# Mutating a minibinder against the pilot lipoprotein GspS

The target was the type II secretion system pilot lipoprotein GspS from an unclassified Pantoea.

Target sequence: MKMTNRLRTCVFVFLATALSGCQQHPPAKTLQPQQLNQLSALVAGSNWTRDYCQRSDIPDQQTLMRGALGQAKTRGWNTAQIEPQMLSNAINQRYAALTKDNQTNAQKCAALNVAIAPFLSHMRG

Starting binder sequence: EEESALVELFDDIIEFILEFFTDEEEFEEFIESFKKLKDVLDKKEFERIMRRIMPFYFKFKKKKSQ

Backbone model:
Amino acid sequence: MKMTNRLRTCVFVFLATALSGCQQHPPAKTLQPQQLNQLSALVAGSNWTRDYCQRSDIPDQQTLMRGALGQAKTRGWNTAQIEPQMLSNAINQRYAALTKDNQTNAQKCAALNVAIAPFLSHMRG
Amino acid sequence: EEESALVELFDDIIEFILEFFTDEEEFEEFIESFKKLKDVLDKKEFERIMRRIMPFYFKFKKKKSQ
Repeated sequence: MKMTNRLRTCVFVFLATALSGCQQHPPAKTLQPQQLNQLSALVAGSNWTRDYCQRSDIPDQQTLMRGALGQAKTRGWNTAQIEPQMLSNAINQRYAALTKDNQTNAQKCAALNVAIAPFLSHMRG
Repeated sequence: EEESALVELFDDIIEFILEFFTDEEEFEEFIESFKKLKDVLDKKEFERIMRRIMPFYFKFKKKKSQ
């Protein structure tokens, strides 16, 4: 039950929506929490790498969000259900958590540069 | 048990980007880069993420042997 354990840390906003979104009858198109988690992680990690790892070549958040949503679309994800402000808030929360994380900036930069490289490569074409 | 924000974020990014790889060379380059994180990530989390990657690895090897 690893996905449910992770929800505890970030869930105070999602608890209300989870009650609505998990019921069998009401929603026609429910956002999957893991989709928001993946998109917000991708953009927050890229933002953090730009700001703390001297990667000034990485574009601004709005460009990163468009790139991430575009790639989600090619997978058939229902990106119309992802409000831009919902994604931005999740990005900001994860960026702040990265900053507070006890790992060194060098460790964060090493890991993030590996993780985001395929995304950045595909964004540039 | 509390995981680091870095590991949680890395895990989510990996889940997203693994479906990108249709080119075996691009995937192998990523794997070589990821192996360098053996001493950067916690050993238990490094092994857990590697296990998540393995199904995609076998998918590419299966295509090549056909």

All structures and binding effects described here came from computation, not from experiment.

## 1. Leu6Ala and Leu37Phe

Following Leu6Ala and Leu37Phe, the complex showed impaired predicted binding, so the starting binder remained the reference. In the binder's first helix, Leu6 had nestled among target Leu98, Gln103, Lys108, Ala111 and Leu112, whereas the short alanine met only Asp101. In the second helix, Phe37 kept target Ala110 and Val114 but lost Ala111. Either loss of nonpolar contact could have contributed.

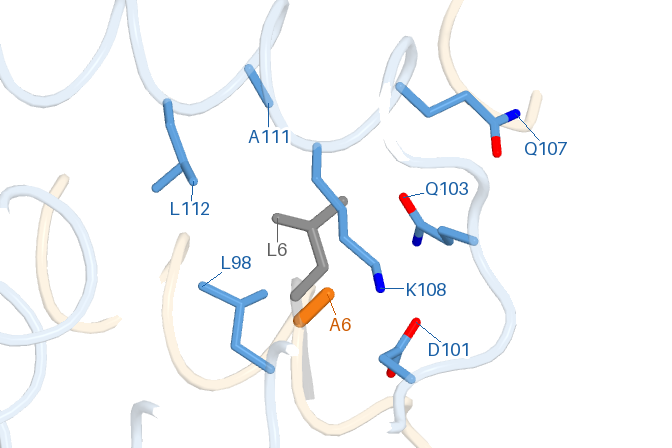
Leu6Ala near target Leu98, Asp101 and Leu112, with the old side chain gray, the new one orange and target residues blue. Each close-up shows one of several predicted models, with close polar atoms joined by dashes; the description keeps to bonds found in a majority of the models.

## 2. Ile17Leu and Leu37Met

With Ile17Leu and Leu37Met, modelled binding weakened, and neither mutation was kept. Leu17 still touched target Pro118, and Met37 still covered target Ala110, Ala111 and Val114. However, binder Phe20 lost contact with target Pro118 and Phe119, suggesting that even conservative swaps could unsettle another part of the interface.

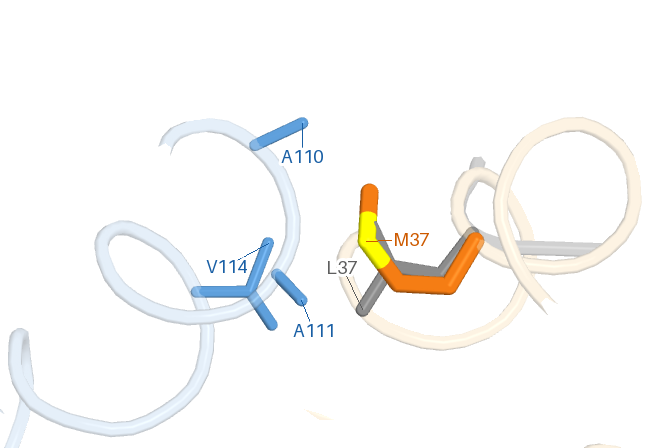
Leu37Met beside target Ala110, Ala111 and Val114.

## 3. Glu8Asp, Leu9Met and Ile17Val

In the predictions, Glu8Asp, Leu9Met and Ile17Val together appeared neutral, and the reference stood. Leu9 had rested against target Ala41 and Gly45; the longer methionine also reached Ala44, Arg94, Leu98 and Leu112. Val17 added target Phe119, while position 8 still only grazed target Arg94. Broader contact brought no evident net benefit.

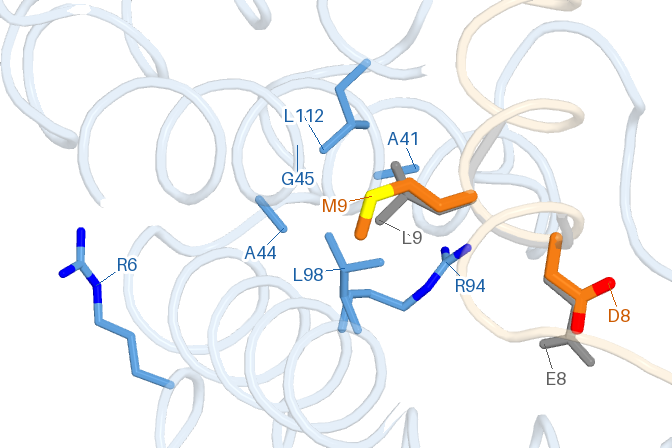
Leu9Met and Glu8Asp with target Ala41, Gly45, Arg94, Leu98 and Leu112.

## 4. Glu8Leu and Ile13Thr

Given Glu8Leu and Ile13Thr, the variant was expected to surpass the reference in binding, and it became the new reference. Both mutations lay in the first helix. Leu8, like the glutamate, merely brushed target Arg94, and the smaller, more polar Thr13 kept target Ala41 and Leu42 but lost Ala115. Binder Ala5, Leu9 and Phe10 gained target Leu98, Leu112 and Val114, respectively, although other contacts lapsed. The helix may have settled a little differently.

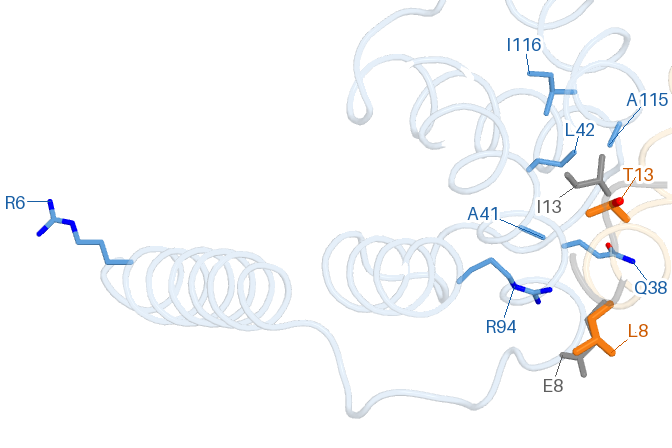
Ile13Thr and Glu8Leu with target Ala41, Leu42, Arg94 and Ala115.

## 5. Glu2Pro, Thr13Ile and Val40Ser

Next to the reference, the variant with Glu2Pro, Thr13Ile and Val40Ser was predicted to bind about equally well, and it was not adopted. Restoring Ile13 recovered target Ala115. Ser40 gave up valine's contact with target Gln107 and its backbone hydrogen bond to Gln103, while position 2 stayed off the interface. Barring offsetting effects, threonine at 13 was not essential to the earlier gain.

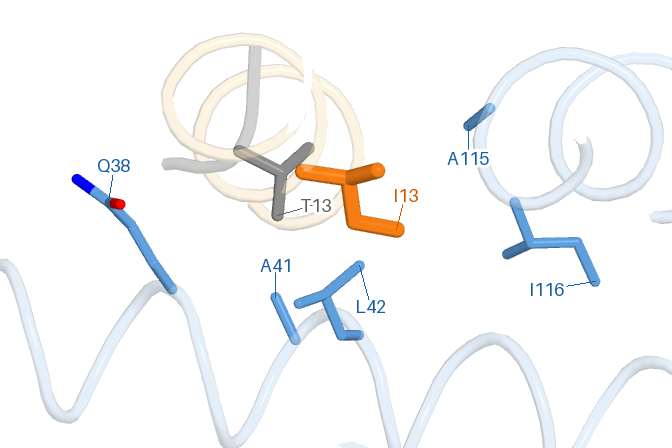
Thr13Ile among target Ala41, Leu42 and Ala115.

## 6. Leu9Ile and Phe16Met

Following Leu9Ile and Phe16Met, computed binding was impaired, and both were discarded. Ile9 retained target Ala41, Leu98 and Leu112. Met16 retained the pocket formed by target Leu39, Leu42, Gln71, Arg75 and Trp77. The contacts therefore did not explain the decline, though a flexible methionine might fill that pocket less snugly than an aromatic ring.

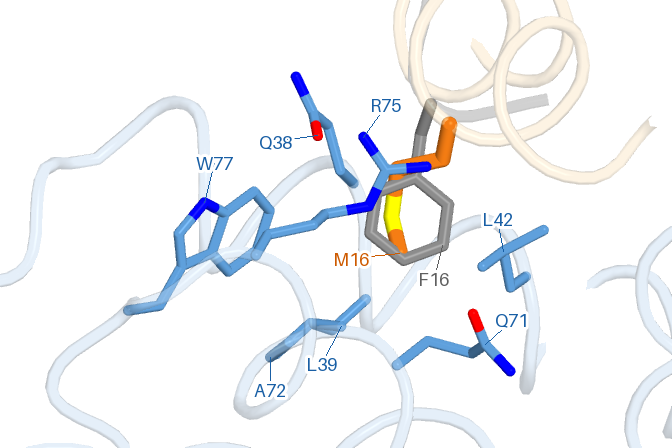
Phe16Met among target Leu39, Leu42, Gln71, Arg75 and Trp77.

## 7. Phe10Leu, Glu19Asp and Glu26Asp

With Phe10Leu, Glu19Asp and Glu26Asp, predicted binding held steady, leaving the reference unchanged. Leu10 kept target Ala111 but no longer reached Val114 or Ala115, and the shortened Asp26 in the second helix lost the hydrogen bond to target His122. Meanwhile, Asp19 formed a salt bridge with target Arg75, which Glu19 had only skimmed. That gain may have balanced the losses.

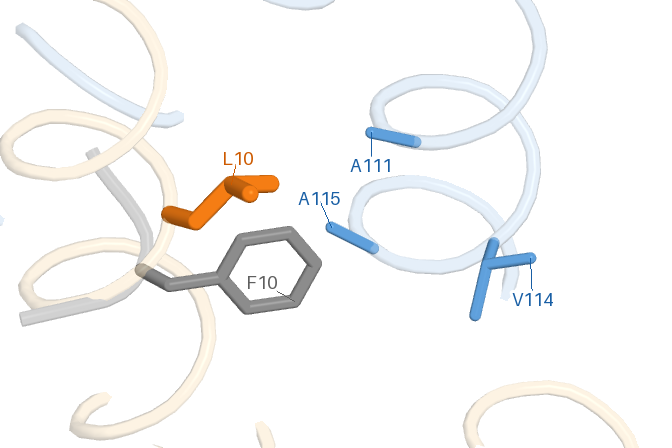
Phe10Leu beside target Ala111, Val114 and Ala115.

## 8. Ser4Thr, Glu26Ala and Leu37Phe

In the models, Ser4Thr, Glu26Ala and Leu37Phe appeared to compromise binding severely, and none was retained. Thr4 remained marginal to the interface, and Ala26 could not hydrogen-bond to target His122. Phe37 kept leucine's partners, target Ala110, Ala111 and Val114, but binder Phe10 lost Val114. Since variant 7 had tolerated losing both the His122 bond and that Val114 contact, the bulky ring at 37 was a plausible, though unproven, contributor.

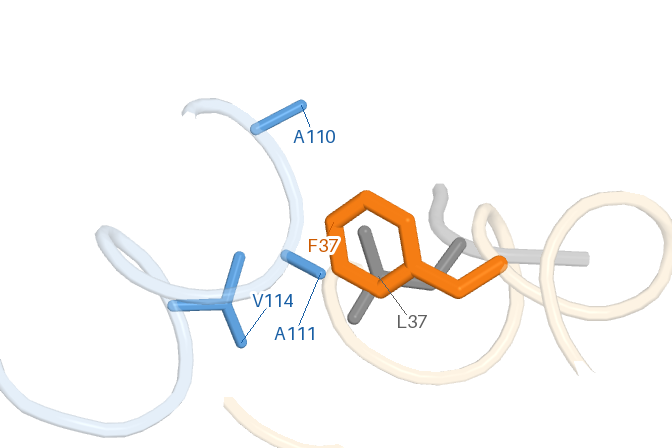
Leu37Phe against target Ala110, Ala111 and Val114.

## 9. Phe20Asp, Glu26Leu and Ser33Lys

Given Phe20Asp, Glu26Leu and Ser33Lys, the variant was expected to fall short of the reference in binding and was set aside. Phe20, at the end of the first helix, had lain against target Gln71, Pro118, Phe119 and His122. Aspartate, small and charged, scarcely reached the target, probably leaving this largely nonpolar patch uncovered. Leu26 also lost the bond to target His122, while Lys33 preserved serine's contact with target Val114.

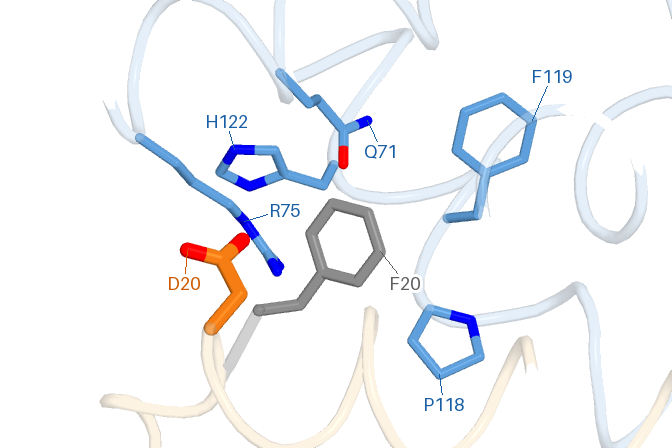
Phe20Asp near target Gln71, Pro118, Phe119 and His122.

## 10. Phe10Gln and Phe16Asn

Next to the reference, the variant with Phe10Gln and Phe16Asn was predicted to bind far worse, and it was dropped. The binder adopted a different pose. Gln10 left target Ala111, Val114 and Ala115 for a backbone hydrogen bond to Asp101, and Asn16 left the target's Leu42–Trp77 pocket for Asn37 and Gln38. Replacing both rings with polar amides probably removed hydrophobic anchors that had positioned the helix.

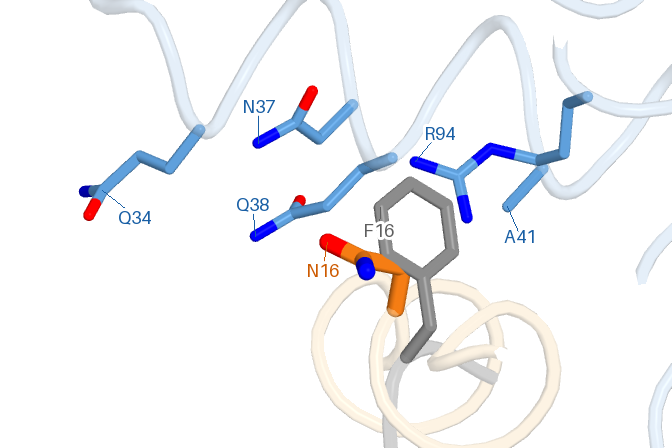
Phe16Asn near target Asn37 and Gln38, with the old binder laid onto the new pose.

## 11. Glu3Pro, Leu9Val and Glu19Gly

Following Glu3Pro, Leu9Val and Glu19Gly, the complex showed improved predicted binding, and this variant became the reference. The compact Val9 kept target Leu98 and Leu112 while releasing Ala41. Position 3 stayed clear of the target, and position 19 remained only marginally near target Arg75. Elsewhere, binder Phe16 gained target Ala72, and binder Leu6 gained a backbone hydrogen bond to target Asp101. The helix may have seated better, but no single mutation could be credited.

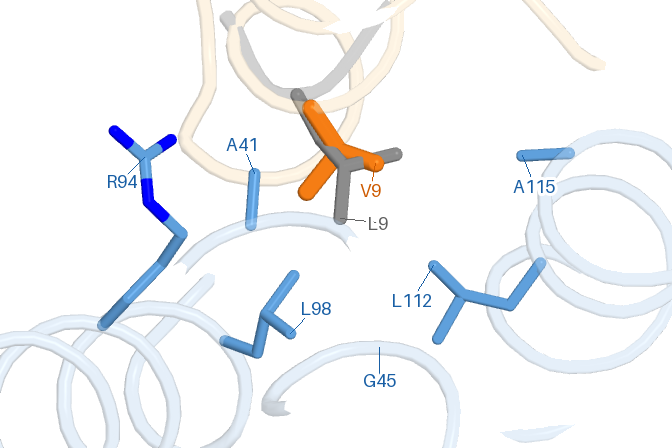
Leu9Val with target Ala41, Leu98 and Leu112.

## 12. Lys36Gly and Met50Leu

With Lys36Gly and Met50Leu, modelled binding weakened, so the reference stayed. Neither position, in the second and third helices respectively, had lasting contact with the target before or after, so the contacts offered no explanation. Glycine tends to destabilize helices and might have loosened the support for neighboring binder Leu37.

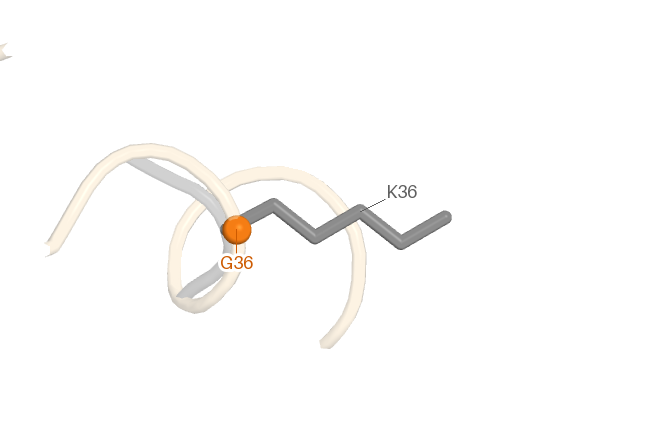
Lys36Gly, with no target residue close enough to be drawn.

## 13. Leu6Thr, Val9Ala and Leu41Lys

In the predictions, Leu6Thr, Val9Ala and Leu41Lys appeared to compromise binding greatly, and all were rejected. Thr6 made new hydrogen bonds to target Asp101 and Gln103 but lost Lys108 and Ala111. Ala9 no longer fitted against target Leu98 and Leu112. In a binder loop, Lys41 hydrogen-bonded to the backbone of target Asn102, where leucine had hardly met the target. The added polar bonds seemingly could not repay the lost hydrophobic contact.

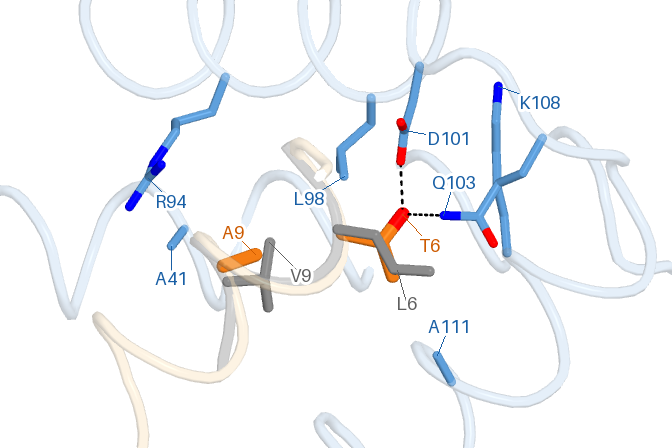
Leu6Thr and Val9Ala with target Leu98, Asp101, Gln103, Lys108 and Ala111.

## 14. Ile17Val, Glu26Thr and Leu37His

Given Ile17Val, Glu26Thr and Leu37His, the variant was expected to fall far short of the reference in binding and was not kept. Val17 held target Pro118 but lost Ala115, Thr26 lost target His122, and the polar His37 retained only target Ala110, giving up Ala111 and Val114. Valine at 17 had been tolerated in variant 3, which cast more suspicion on the other mutations.

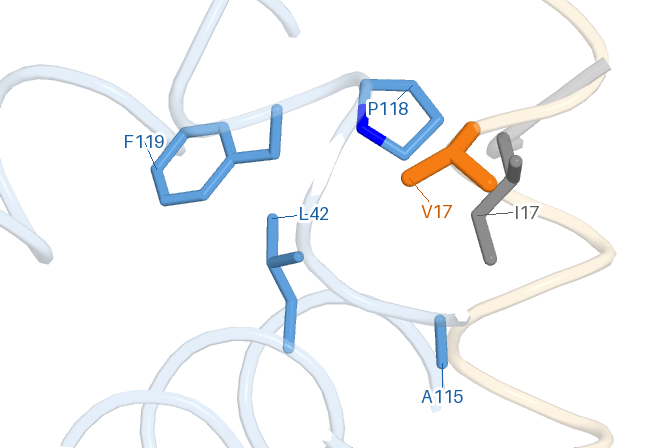
Ile17Val near target Ala115 and Pro118.

## 15. Phe10Met and Leu41Ile

Next to the reference, the variant with Phe10Met and Leu41Ile was predicted to bind much worse, and it was discarded. The binder took up another pose, with Met10 leaving target Ala111, Val114 and Ala115 for Gln103, Lys108 and Leu112, the site binder Leu6 had occupied. Ile41 lost leucine's faint contact with target Ala111. Leucine had been tolerated at 10, so a ring was not indispensable, but flexible methionine may have fixed the helix's position less well.

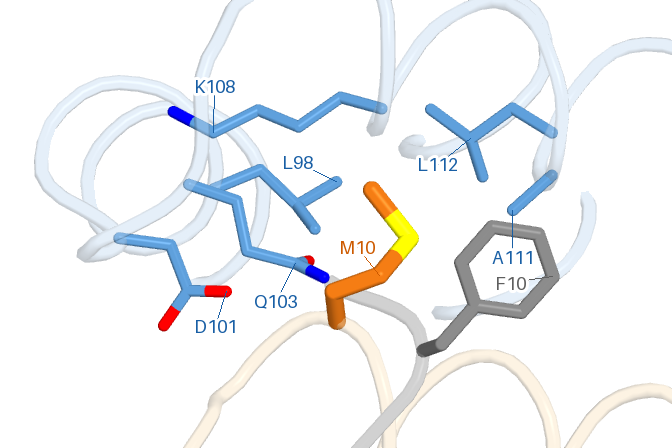
Phe10Met near target Gln103, Lys108 and Leu112, with the old binder laid onto the new pose.

## 16. Phe21Leu and Lys43Glu

Following Phe21Leu and Lys43Glu, computed binding was impaired, and the reference stood. Leu21, in the loop after the first helix, still touched target Pro118, and position 43 in the third helix remained off the interface. Binder Glu26 lost its hydrogen bond to target His122. The smaller side chain or the charge reversal may have acted indirectly, but the contacts left the cause unclear.

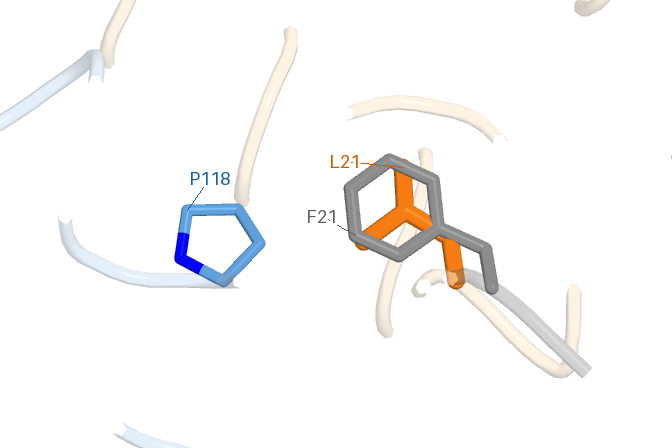
Phe21Leu beside target Pro118.

## 17. Ala5Gly, Glu15Phe and Val40Pro

With Ala5Gly, Glu15Phe and Val40Pro, predicted binding weakened sharply, and none was carried forward. Ala5 had touched target Ala97 and Leu98, Val40 had touched target Gln107, and Glu15 had been peripheral. The variant could not be placed reliably on the target, so its new contacts were unknown. Glycine and proline both disfavor helices and may have disturbed the two that formed the interface.

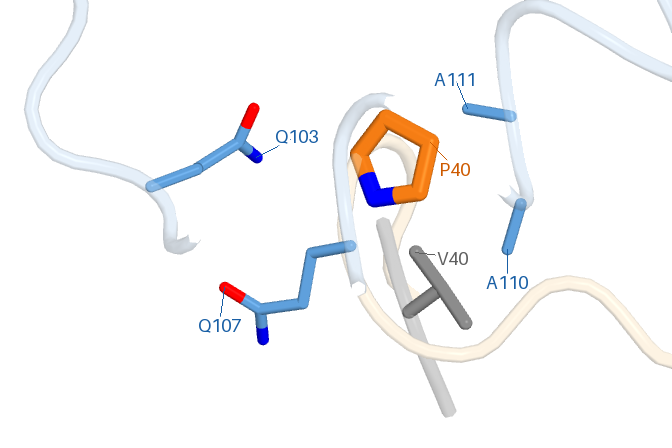
Val40Pro near target Gln103 and Gln107, with the variant laid onto the earlier design's pose.

## 18. Phe20Leu, Phe30Tyr and Phe34Met

In the models, Phe20Leu, Phe30Tyr and Phe34Met appeared to compromise binding, and they were not adopted. Leu20 kept target Gln71 and His122 but lost Pro118 and Phe119. In the second helix, Tyr30 added a hydrogen bond to the backbone of target Ala115, while position 34 still only grazed target Val114. As in variants 2 and 9, the decline accompanied position 20's separation from that proline and phenylalanine, suggesting that a ring there was valuable.

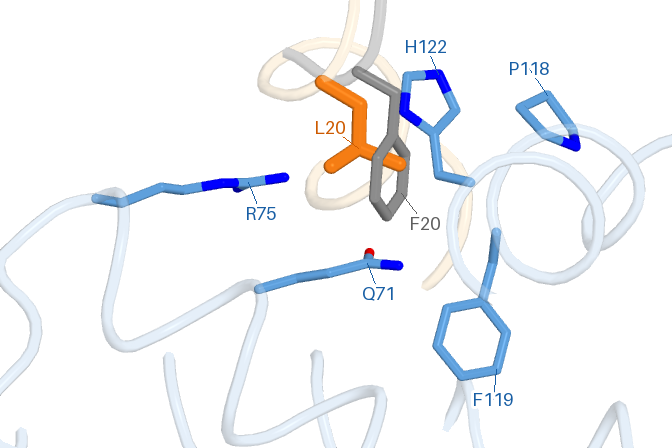
Phe20Leu near target Gln71, Pro118, Phe119 and His122.

## 19. Glu26Asp and Leu41His

Given Glu26Asp and Leu41His, the variant was expected to fall well short of the reference in binding and was rejected. The pose shifted, Asp26 lost the hydrogen bond to target His122, and His41 came against target Ala110. Binder Ala5, Leu6 and Val9 also lost contacts. Glu26Asp had been tolerated in variant 7, whereas every variant replacing Leu41 fared far worse, hinting that this leucine supported the binder's own structure.

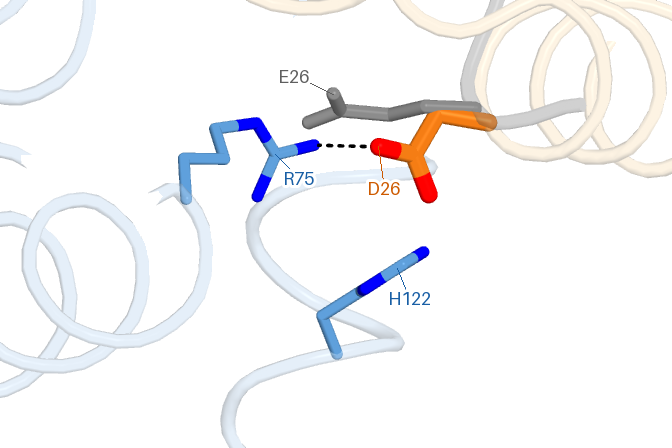
Glu26Asp near target Arg75 and His122, with the old binder laid onto the new pose.

## What the predictions favored

Variant 11 was the best design overall, carrying Glu3Pro, Glu8Leu, Leu9Val, Ile13Thr and Glu19Gly. It was predicted to bind better than the starting binder, with a confidently modelled interface.

Final binder sequence: EEPSALVLVFDDTIEFILGFFTDEEEFEEFIESFKKLKDVLDKKEFERIMRRIMPFYFKFKKKKSQ

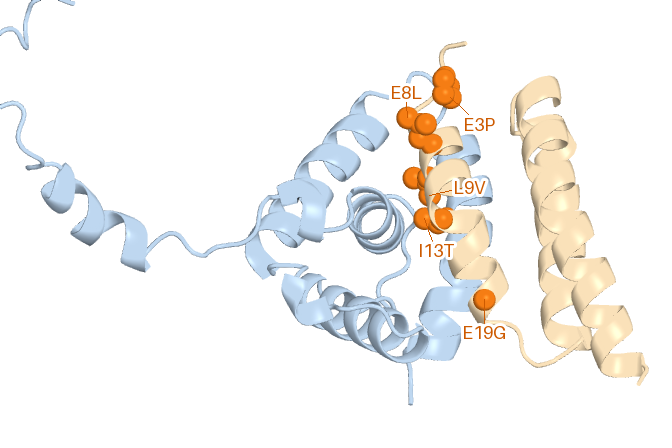
The final complex, with the target pale blue, the binder pale orange and the side chains that differ from the start as orange spheres.

The predictions favored a largely hydrophobic face on the binder's first helix. Leu6 and a nonpolar residue at 9, valine in the best design, covered the region around target Leu112. Position 10 suited phenylalanine, or possibly leucine, over target Ala111. Aromatic rings were favored at 16, in the pocket lined by target Leu39, Leu42 and Trp77, and at 20, against target Pro118 and Phe119. Position 13 accepted threonine or isoleucine, and binder Ile17, Phe21 and Phe30 surrounded target Pro118.

On the second helix, leucine was favored at 37, over target Ala110, Ala111 and Val114, with Leu41 left intact in the adjoining loop. At the margins, binder Asp12 formed a salt bridge with target Arg94, though it was never varied. Binder Glu26 hydrogen-bonded to target His122, a bond that seemed helpful but not always necessary.

Because every variant combined mutations, these preferences remained inferences. The predictions generally argued against shrinking the hydrophobic anchors or making them polar, replacing Leu37 or Leu41, and putting glycine or proline into the second helix. Extra hydrogen bonds did not appear to compensate for lost nonpolar contact.